Reading a nanobody interface on a Bacillus DUF2513 protein

The surface this nanobody covers is made mostly of loops, with parts of helices and a strand alongside, and it mixes acidic side chains with prolines, cysteines and aromatic rings. It belongs to a DUF2513 domain-containing protein from Bacillus, and the sequence used may be just one domain. Every structure and binding outcome here comes from computational prediction, and none from an assay.

Target: MKRNIELQKEILLFLEEKEDIKPLPVECMNLPSITVEDTTDPNFIPLFYQVKLLKEEGLIEANISNGDCHTVFNLTSSGQDKVQFIKNDTLFNRTLDVFKKQALPITITLLADYAKSGSVILTV

Starting binder: EVQLVESGGGLVQPGGSLRLSCAASGYTSSIYRIGWYRQAPGKGREFVAAIYNVDYPKYADSVKGRFTISRDNSKNTVYLQMNSLRAEDTAVYYCAAARNPFEPYGYWGQGTQVTVSS

Computed backbone of the complex, before any changes:
């Protein structure tokens, strides 16, 4: 399974507009590019994996333990900051193109930090 | 070892209402979700509604606003209230349960017939 930056963008935008703090099952998110009917849908595991990656980046609050309902809650404070970058499509796409052309690691965090400062500390 | 028994099907006129019941027995404490599927003659089985262990309901677009799923934990029973029934709702309705989010529905009832006809 691979990181899907466009699907991660959709998840973050969806969670920004979520109006409560209640747990929502992962497959119940209303996303533009993907429909998941239930956990037997072939799209469930790819979607779940993106939620896992966003939680690991500290951008969303989620419960993804085995044996429980896998749920999302809301953006974290860091996720709220990053979503403001995502909403600027011109800046997002330009930043993404820079990272692709330079073969840099692509995450929401790295893209947003580069866009904010003009650099991700590219002088590694 | 969960057993599911549906009830409440029958014959009803268009615009009418029915309430289906799905009684769960056996080892029910870890059920992740209980859902309703339906199968019309000559068609595949299609999703209708589900309720998750976090009490979140999910509906197919074709039934939103007409059907309501609910749960009575004291009776281990899930209900499907079907209002404003139409001829295209005619099907055998199956209750199904999944124990965790990574497994398919492993437990199915035997079905109850709903017929909407004038």
């Amino acid at each position: 399974m691979k990181r899907n930056i466009e699907l991660q963008k959709e998840i973050l935008l969806f969670l920004e507009e979520k109006e409560d703090i209640k747990p929502l099952p992962v497959e119940c998110m209303n996303l533009p590019s993907i429909t998941v009917e239930d956990t037997t849908d072939p799209n469930f595991i790819p979607l779940f994996y993106q939620v896992k990656l966003l939680k690991e980046e500290g951008l969303i609050e989620a419960n993804i333990s085995n044996g429980d309902c896998h749920t999302v809650f809301n953006l974290t404070s860091s996720g709220q900051d990053k979503v403001q970058f995502i909403k600027n499509d011109t800046l997002f796409n330009r930043t993404l193109d820079v990272f692709k052309k330079q073969a840099l690691p692509i995450t929401i965090t790295l893209l947003a930090d580069y866009a904010k400062s003009g650099s991700v500390i590219l002088t590694v | 070892e969960v057993q599911l028994v549906e009830s409440g099907g029958g014959l009803v006129q268009p615009g009418g209402s029915l309430r289906l019941s799905c009684a769960a027995s056996g080892y029910t404490s870890s059920i992740y979700r209980i859902g309703w599927y339906r199968q019309a003659p000559g068609k595949g089985r299609e999703f209708v509604a589900a309720i998750y262990n976090v009490d979140y309901p999910k509906y197919a677009d074709s039934v939103k606003g007409r059907f309501t799923i609910s749960r009575d934990n004291s009776k281990n029973t899930v209900y499907l209230q079907m209002n404003s029934l139409r001829a295209e709702d005619t099907a055998v309705y199956y209750c199904a349960a999944a124990r965790n989010p990574f497994e398919p529905y492993g437990y199915w009832g035997q079905g109850t017939q709903v017929t909407v006809s004038s």

Residues are numbered sequentially along each chain, not by an antibody scheme. Each round makes substitutions in the binder's working design, the best so far, and is compared with it.

We begin with Y32N/R33T/V54Y. In the binder's first loop, CDR1, Tyr32 hydrogen-bonds to target Glu27 and rests on Thr39 and Cys69, while Arg33 forms a salt bridge with Glu27 and touches Asp38. In CDR2, Val54 lies against target Pro23, Pro25 and Cys69. Would this variant be predicted to bind less well than the working design?

Result: Yes, far less well, and no reliable bound structure emerges. Losing a ring and a salt bridge around Glu27 may be responsible, as may the added bulk at 54. The starting design stays.

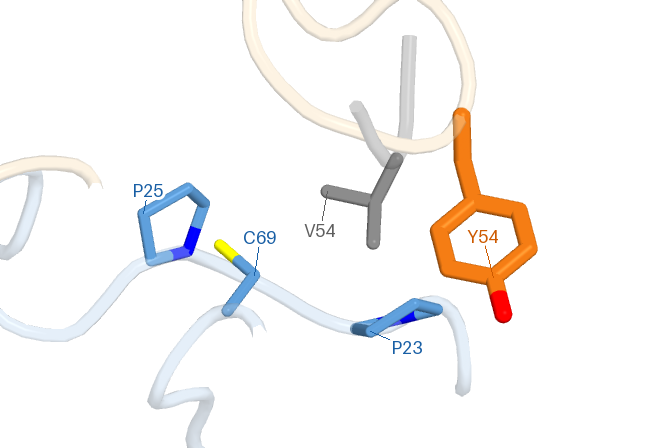
V54Y, overlaid on the earlier pose near target Pro23, Pro25 and Cys69, with the old side chain gray, the new one orange and target residues blue. These views use one predicted model apiece and draw its polar contacts as dashes; the text follows the consensus of the predictions, so the two can differ.

Next is Y32A/Y105E, which replaces the same CDR1 tyrosine and a CDR3 tyrosine that has no steady target contact. Suppose a colleague expects poorer binding. Does the prediction agree?

Result: Yes, by a wide margin, and the binder's placement becomes uncertain. Alanine can supply neither the ring's packing nor its hydrogen bond, and glutamate may be unwelcome near an acidic surface.

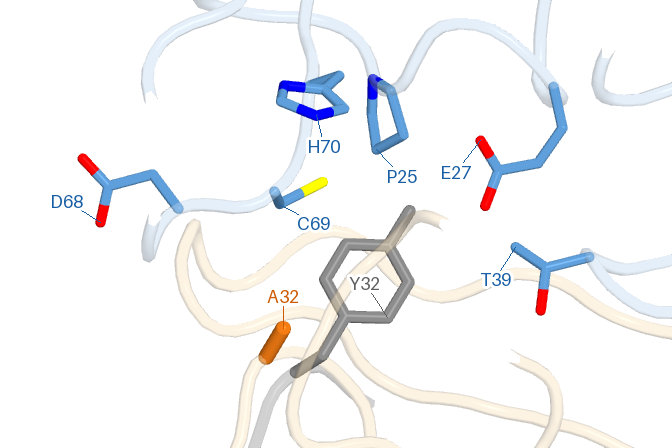
Y32A, with target Glu27, Thr39 and Cys69.

R33K/V54D keeps a positive charge where Arg33 pairs with target Glu27, and puts an acid where Val54 meets the target's prolines. Does it damage the modelled interface?

Result: Yes, predicted binding suffers severely, leaving no dependable pose. A carboxylate is probably costly against nonpolar proline rings, and lysine may not reproduce arginine's reach.

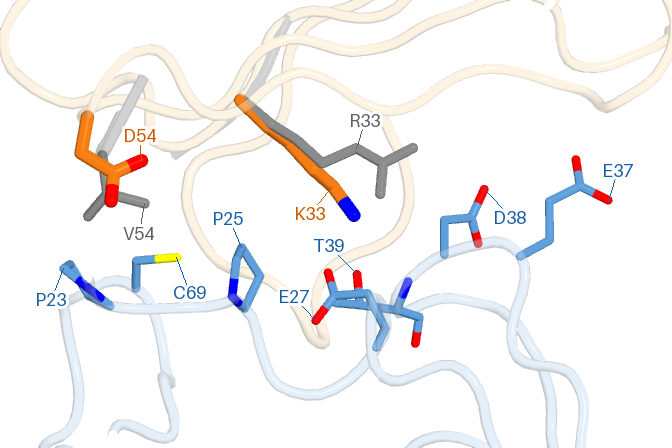
R33K/V54D, overlaid on the earlier pose near target Pro23, Pro25, Glu27 and Asp38.

Y52D/P104D introduces two aspartates. Tyr52 in CDR2 covers target Pro25, Glu27, Cys28 and Cys69 and hydrogen-bonds to Glu27, whereas Pro104 in CDR3 only grazes Thr40. Is the pair tolerated without loss of predicted affinity?

Result: No, much is lost, and the complex cannot be modelled with confidence. The likeliest cause is trading a broad ring for a short acid beside Glu27.

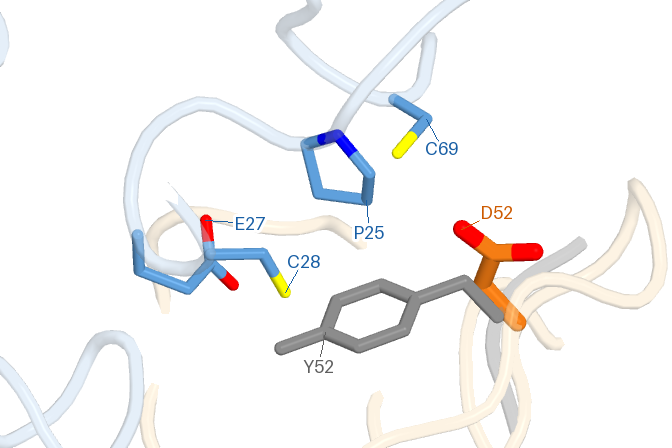
Y52D, overlaid on the earlier pose near target Pro25, Glu27, Cys28 and Cys69.

P101K/Y105F changes only CDR3. Pro101 sits against target Phe44 and His70, its backbone hydrogen-bonding to Thr39, and Tyr105 makes no lasting contact. Does this bring stronger predicted binding?

Result: No, it weakens greatly, with no trustworthy pose. Lysine may fit poorly here in this version of the loop, but the contacts do not settle the cause.

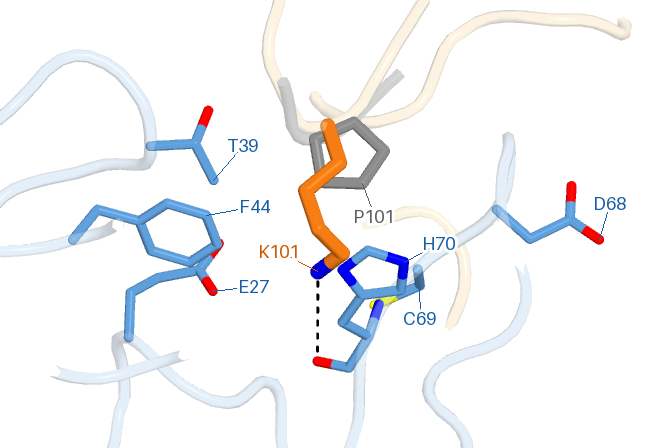
P101K, with target Thr39, Phe44 and His70.

R33S/N53L replaces the arginine paired with target Glu27, along with Asn53 in CDR2, which brushes Cys69. Would we expect this variant to bind less well?

Result: Yes, much less well, and its position on the target is unresolved. Serine is too short and lacks the charge for a salt bridge. Threonine, lysine and serine at 33 have all accompanied large losses, which suggests that arginine matters, although none was tried alone.

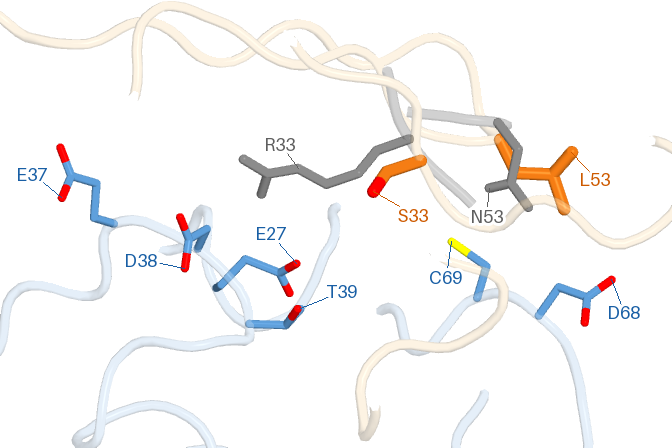
R33S/N53L, with target Glu27, Asp38 and Cys69.

Y32L/K58E makes position 32 aliphatic and reverses a charge in CDR2. Lys58 hydrogen-bonds to the backbone of target Glu27, Val36 and Glu37 and touches Cys28. Our colleague suspects poorer binding. Is that the prediction?

Result: Yes, far poorer, without a credible bound arrangement. Glutamate cannot donate hydrogen bonds to backbone carbonyls and would face acidic neighbours, while leucine gives up the hydroxyl that reached Glu27.

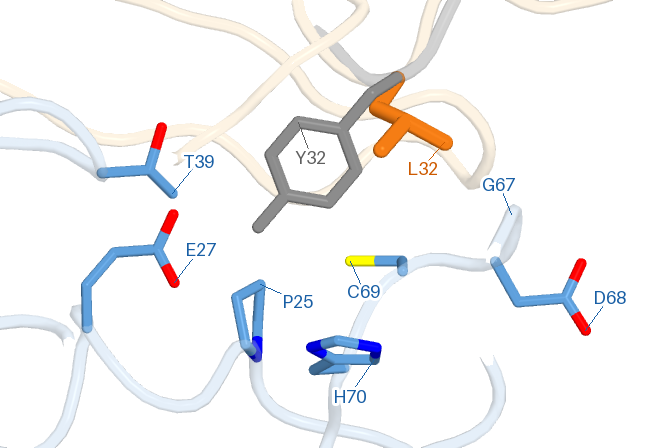
Y32L, overlaid on the earlier pose near target Glu27, Thr39 and Cys69.

Y32R/K58I revisits those positions, placing a positive charge at the tyrosine beside target Glu27 and a hydrophobic group at the backbone-binding lysine. Does this harm the computed interface?

Result: Yes, heavily, and again no pose is convincing. Isoleucine has no side-chain donor, and a charge at 32 apparently cannot make up for losing both the ring and the lysine.

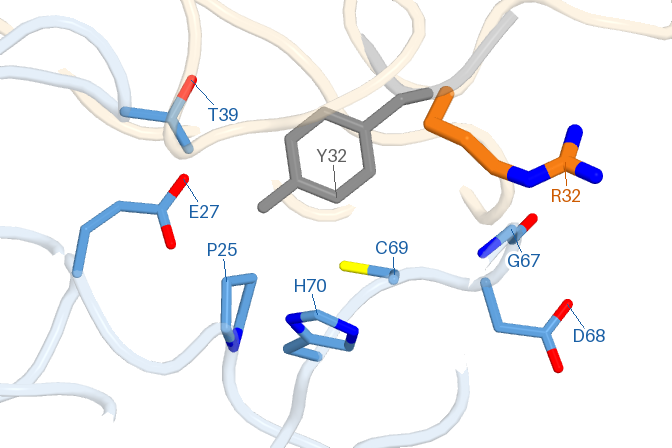
Y32R, overlaid on the earlier pose near target Glu27, Thr39 and Cys69.

Y52I/Y56N/K58R alters the CDR2 face. Tyr52 covers target Pro25 and Glu27, Tyr56 lies over Leu24, Pro25 and Cys28, and Lys58 binds the target's backbone. Is predicted affinity preserved?

Result: No, it falls steeply, and the binder has no well-defined placement. Removing both rings around Pro25 is a plausible reason, so this says little about arginine at 58.

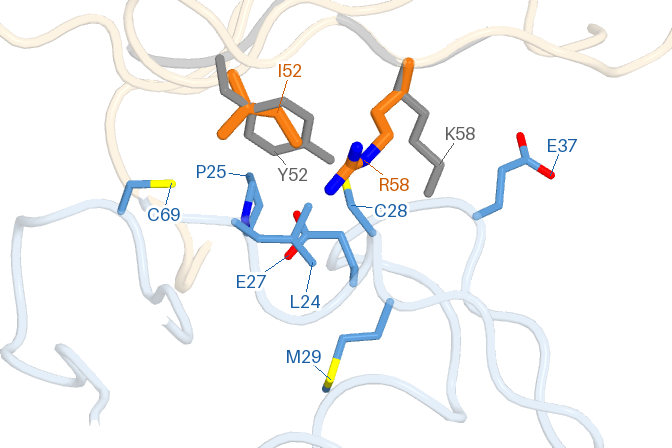
Y52I/K58R, overlaid on the earlier pose near target Pro25, Glu27, Cys28 and Glu37.

F102L/G106H returns to CDR3. Phe102 nestles among target Phe44, Ile45, Phe48 and His70, and Gly106 has no steady contact. Is stronger binding predicted?

Result: Yes, much stronger, and this becomes the working design. Leu102 keeps only His70, and His106 lightly touches target Asp38 and Thr40. Binder Tyr32 switches its hydrogen bond from Glu27 to Thr39, Val54 leaves Cys69, and Pro101 meets Asp68 while losing its backbone bond to Thr39. These contacts do not explain so large a gain. Perhaps the loop settles more comfortably, but neither substitution can be credited alone.

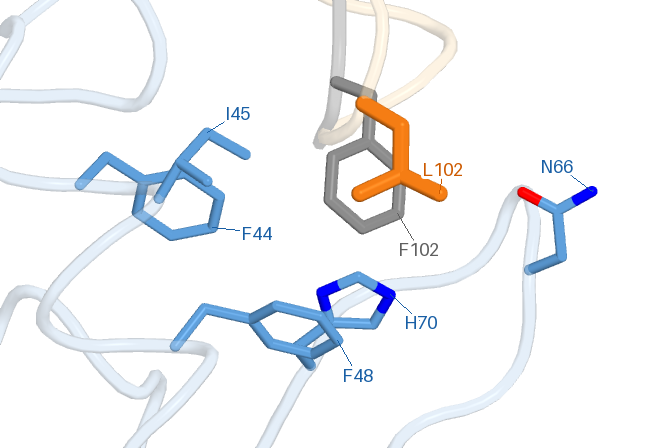
F102L, with target Phe44, Ile45, Phe48 and His70.

Y32T/Y56F/P101I touches every CDR. Tyr32 now engages target Thr39 and Cys69, Tyr56 covers Leu24, Pro25 and Cys28, and Pro101 contacts Asp68 and His70. Would the variant be predicted to bind less well?

Result: Yes, far less well, with no reliable structure for the complex. Phenylalanine preserves the ring at 56, so suspicion falls more on the small residue at 32 or the branched one at 101.

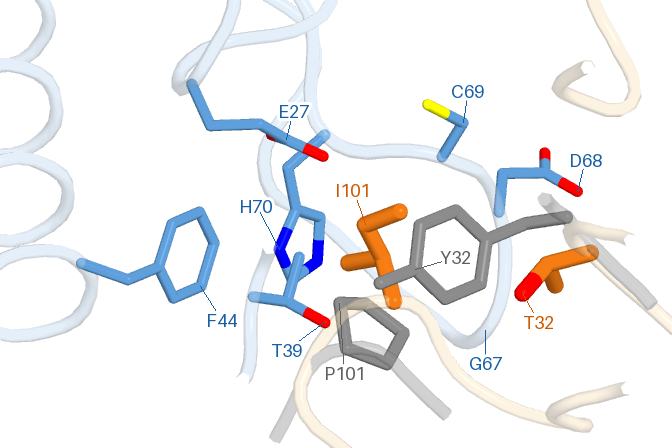
Y32T/P101I, with target Thr39, Asp68, Cys69 and His70.

N100D/H106N changes two light CDR3 contacts, Asn100 with target Gly67 and His106 with Asp38 and Thr40. Our colleague anticipates poorer binding. Does the model bear this out?

Result: No, predicted binding is comparable, and the working design is kept. Asp100 has no steady contact, and Asn106 grazes the same residues as histidine. Binder Tyr32 regains its bond to Glu27, and Arg33 forms a salt bridge with Asp38. Both substituted positions seem to have some latitude.

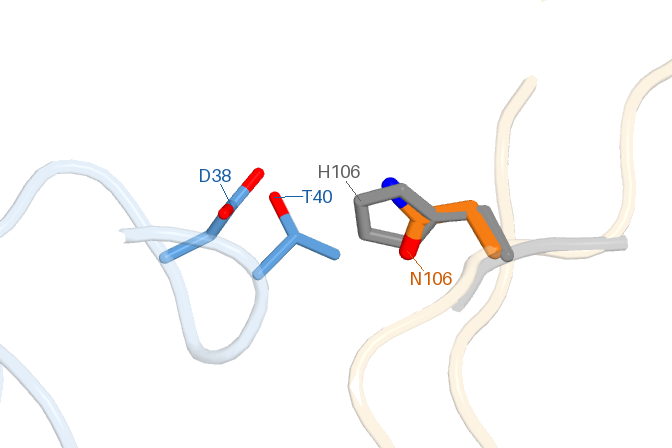
H106N, with target Asp38 and Thr40.

Y32W/P57T/A98I enlarges the ring that touches target Thr39 and Cys69. Neither Pro57 in CDR2 nor Ala98 in CDR3 makes steady contact. Does this damage the predicted interface?

Result: No, binding likely benefits, and all three substitutions carry forward. Trp32 spans target Pro25, Glu27, Cys69, His70 and Thr71, hydrogen-bonding to Glu27 and His70. Ile98 reaches Asp38 and Thr40, while Thr57 stays out of contact. Binder Arg33 and His106 bond to Asp38, and Asn100 settles on Gly67. In exchange, binder Tyr52 and Lys58 lose hydrogen bonds to Glu27, and framework Phe47 leaves Glu37. The broader ring and new packing at 98 plausibly outweigh these losses.

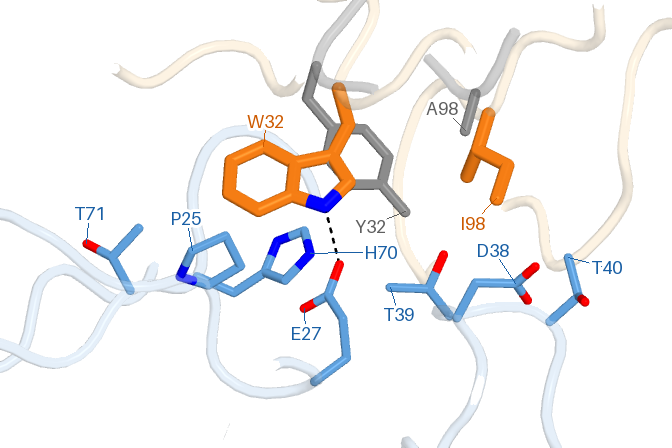
Y32W/A98I, with target Pro25, Glu27, Asp38, Thr40, His70 and Thr71.

D55G/P104T alters the fringe, where CDR2's Asp55 skims target Lys22 and Pro104 skims Thr39 and Thr40. Is it tolerated without loss of computed affinity?

Result: No, affinity drops, and the working design stays. Gly55 has no steady contact, Thr104 grazes only Thr40, and binder Pro101 picks up Asp68. These small shifts explain little, although adding a glycine and removing a proline could loosen both loops.

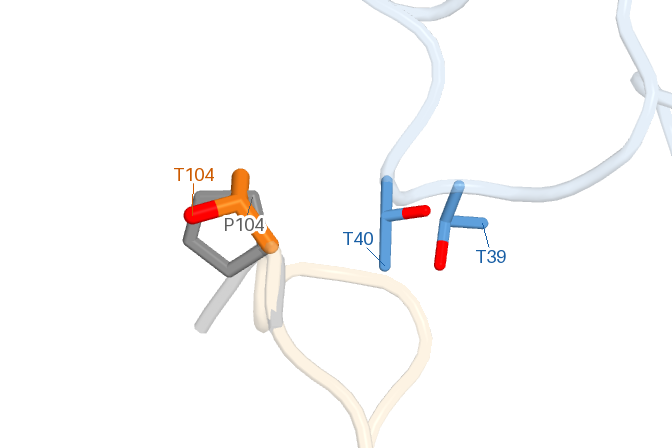
P104T, with target Thr39 and Thr40.

W32E/I98R puts charges at the tryptophan spanning target Pro25, Glu27 and His70 and at the isoleucine against Asp38 and Thr40. Does stronger predicted binding follow?

Result: No, binding weakens sharply. Glu32 touches only Cys69. Arg98 forms a salt bridge with Glu27 and a hydrogen bond to Thr39, and binder Arg33 moves from Asp38 to Glu27. Tyr52 and Lys58 regain hydrogen bonds, while Asn100 leaves Gly67. The new polar contacts apparently cannot replace the lost packing, and Glu32 adds an acid near Glu27.

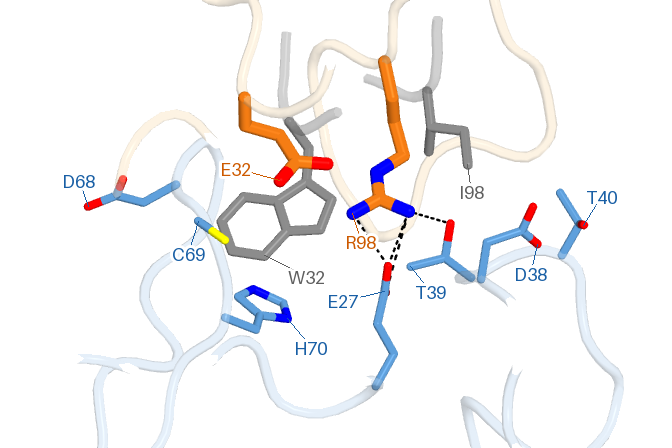
W32E/I98R, with target Glu27, Asp38, Thr39, Cys69 and His70.

P101R/Y105R places two arginines in CDR3. Pro101 currently rests on target Phe44, Gly67 and His70, and Tyr105 just reaches Thr40. Would this variant be expected to bind less well?

Result: No, it is predicted to bind better and becomes the working design. Arg101 keeps Phe44 and Gly67 and exchanges His70 for Phe48, while Arg105 still only brushes Thr40. Arginine's flat, charged tip can lie against aromatic rings, and extra positive charge may suit this acidic target. Lysine at 101 accompanied a large loss, but with a different partner substitution and an earlier loop, so charge alone is an incomplete explanation.

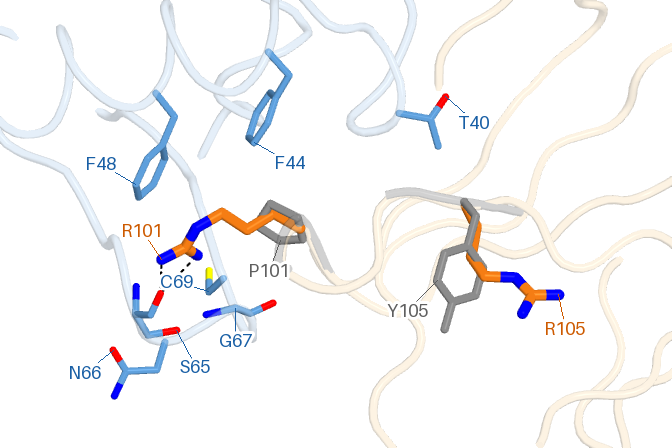
P101R/Y105R, with target Thr40, Phe44, Phe48 and Gly67.

This is the best design overall, carrying Y32W/P57T/A98I/P101R/F102L/Y105R/G106H. It has a confidently modelled interface and is predicted to bind far better than the starting binder.

Final binder: EVQLVESGGGLVQPGGSLRLSCAASGYTSSIWRIGWYRQAPGKGREFVAAIYNVDYTKYADSVKGRFTISRDNSKNTVYLQMNSLRAEDTAVYYCAAIRNRLEPRHYWGQGTQVTVSS

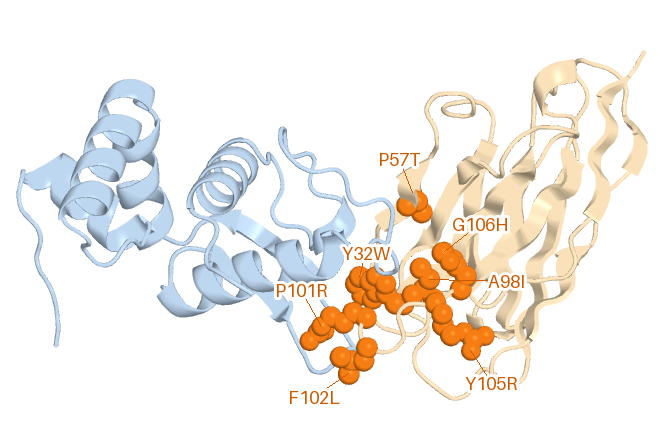
The final complex, with the target pale blue, the binder pale orange and side chains that differ from the start as orange spheres.

What does this target want? Substitutions always came in groups, so each preference is an inference. The predictions favor a large aromatic hydrogen-bond donor at binder position 32, best represented by tryptophan reaching target Glu27 and His70. They favor arginine at 33 to pair with Asp38 or Glu27, tyrosines at 52 and 56 and a compact nonpolar residue at 54 around Pro25, and lysine at 58 to bond with the backbone of Glu37.

In the binder's CDR3, they favor isoleucine at 98 against target Asp38 and Thr40, arginine at 101 against Phe44 and Phe48, and leucine at 102 together with a polar residue such as histidine at 106. They weigh against non-aromatic residues at 32, against acids at 32, 52, 54 or 58, and against giving up Asp55 and Pro104 together, however light those contacts look.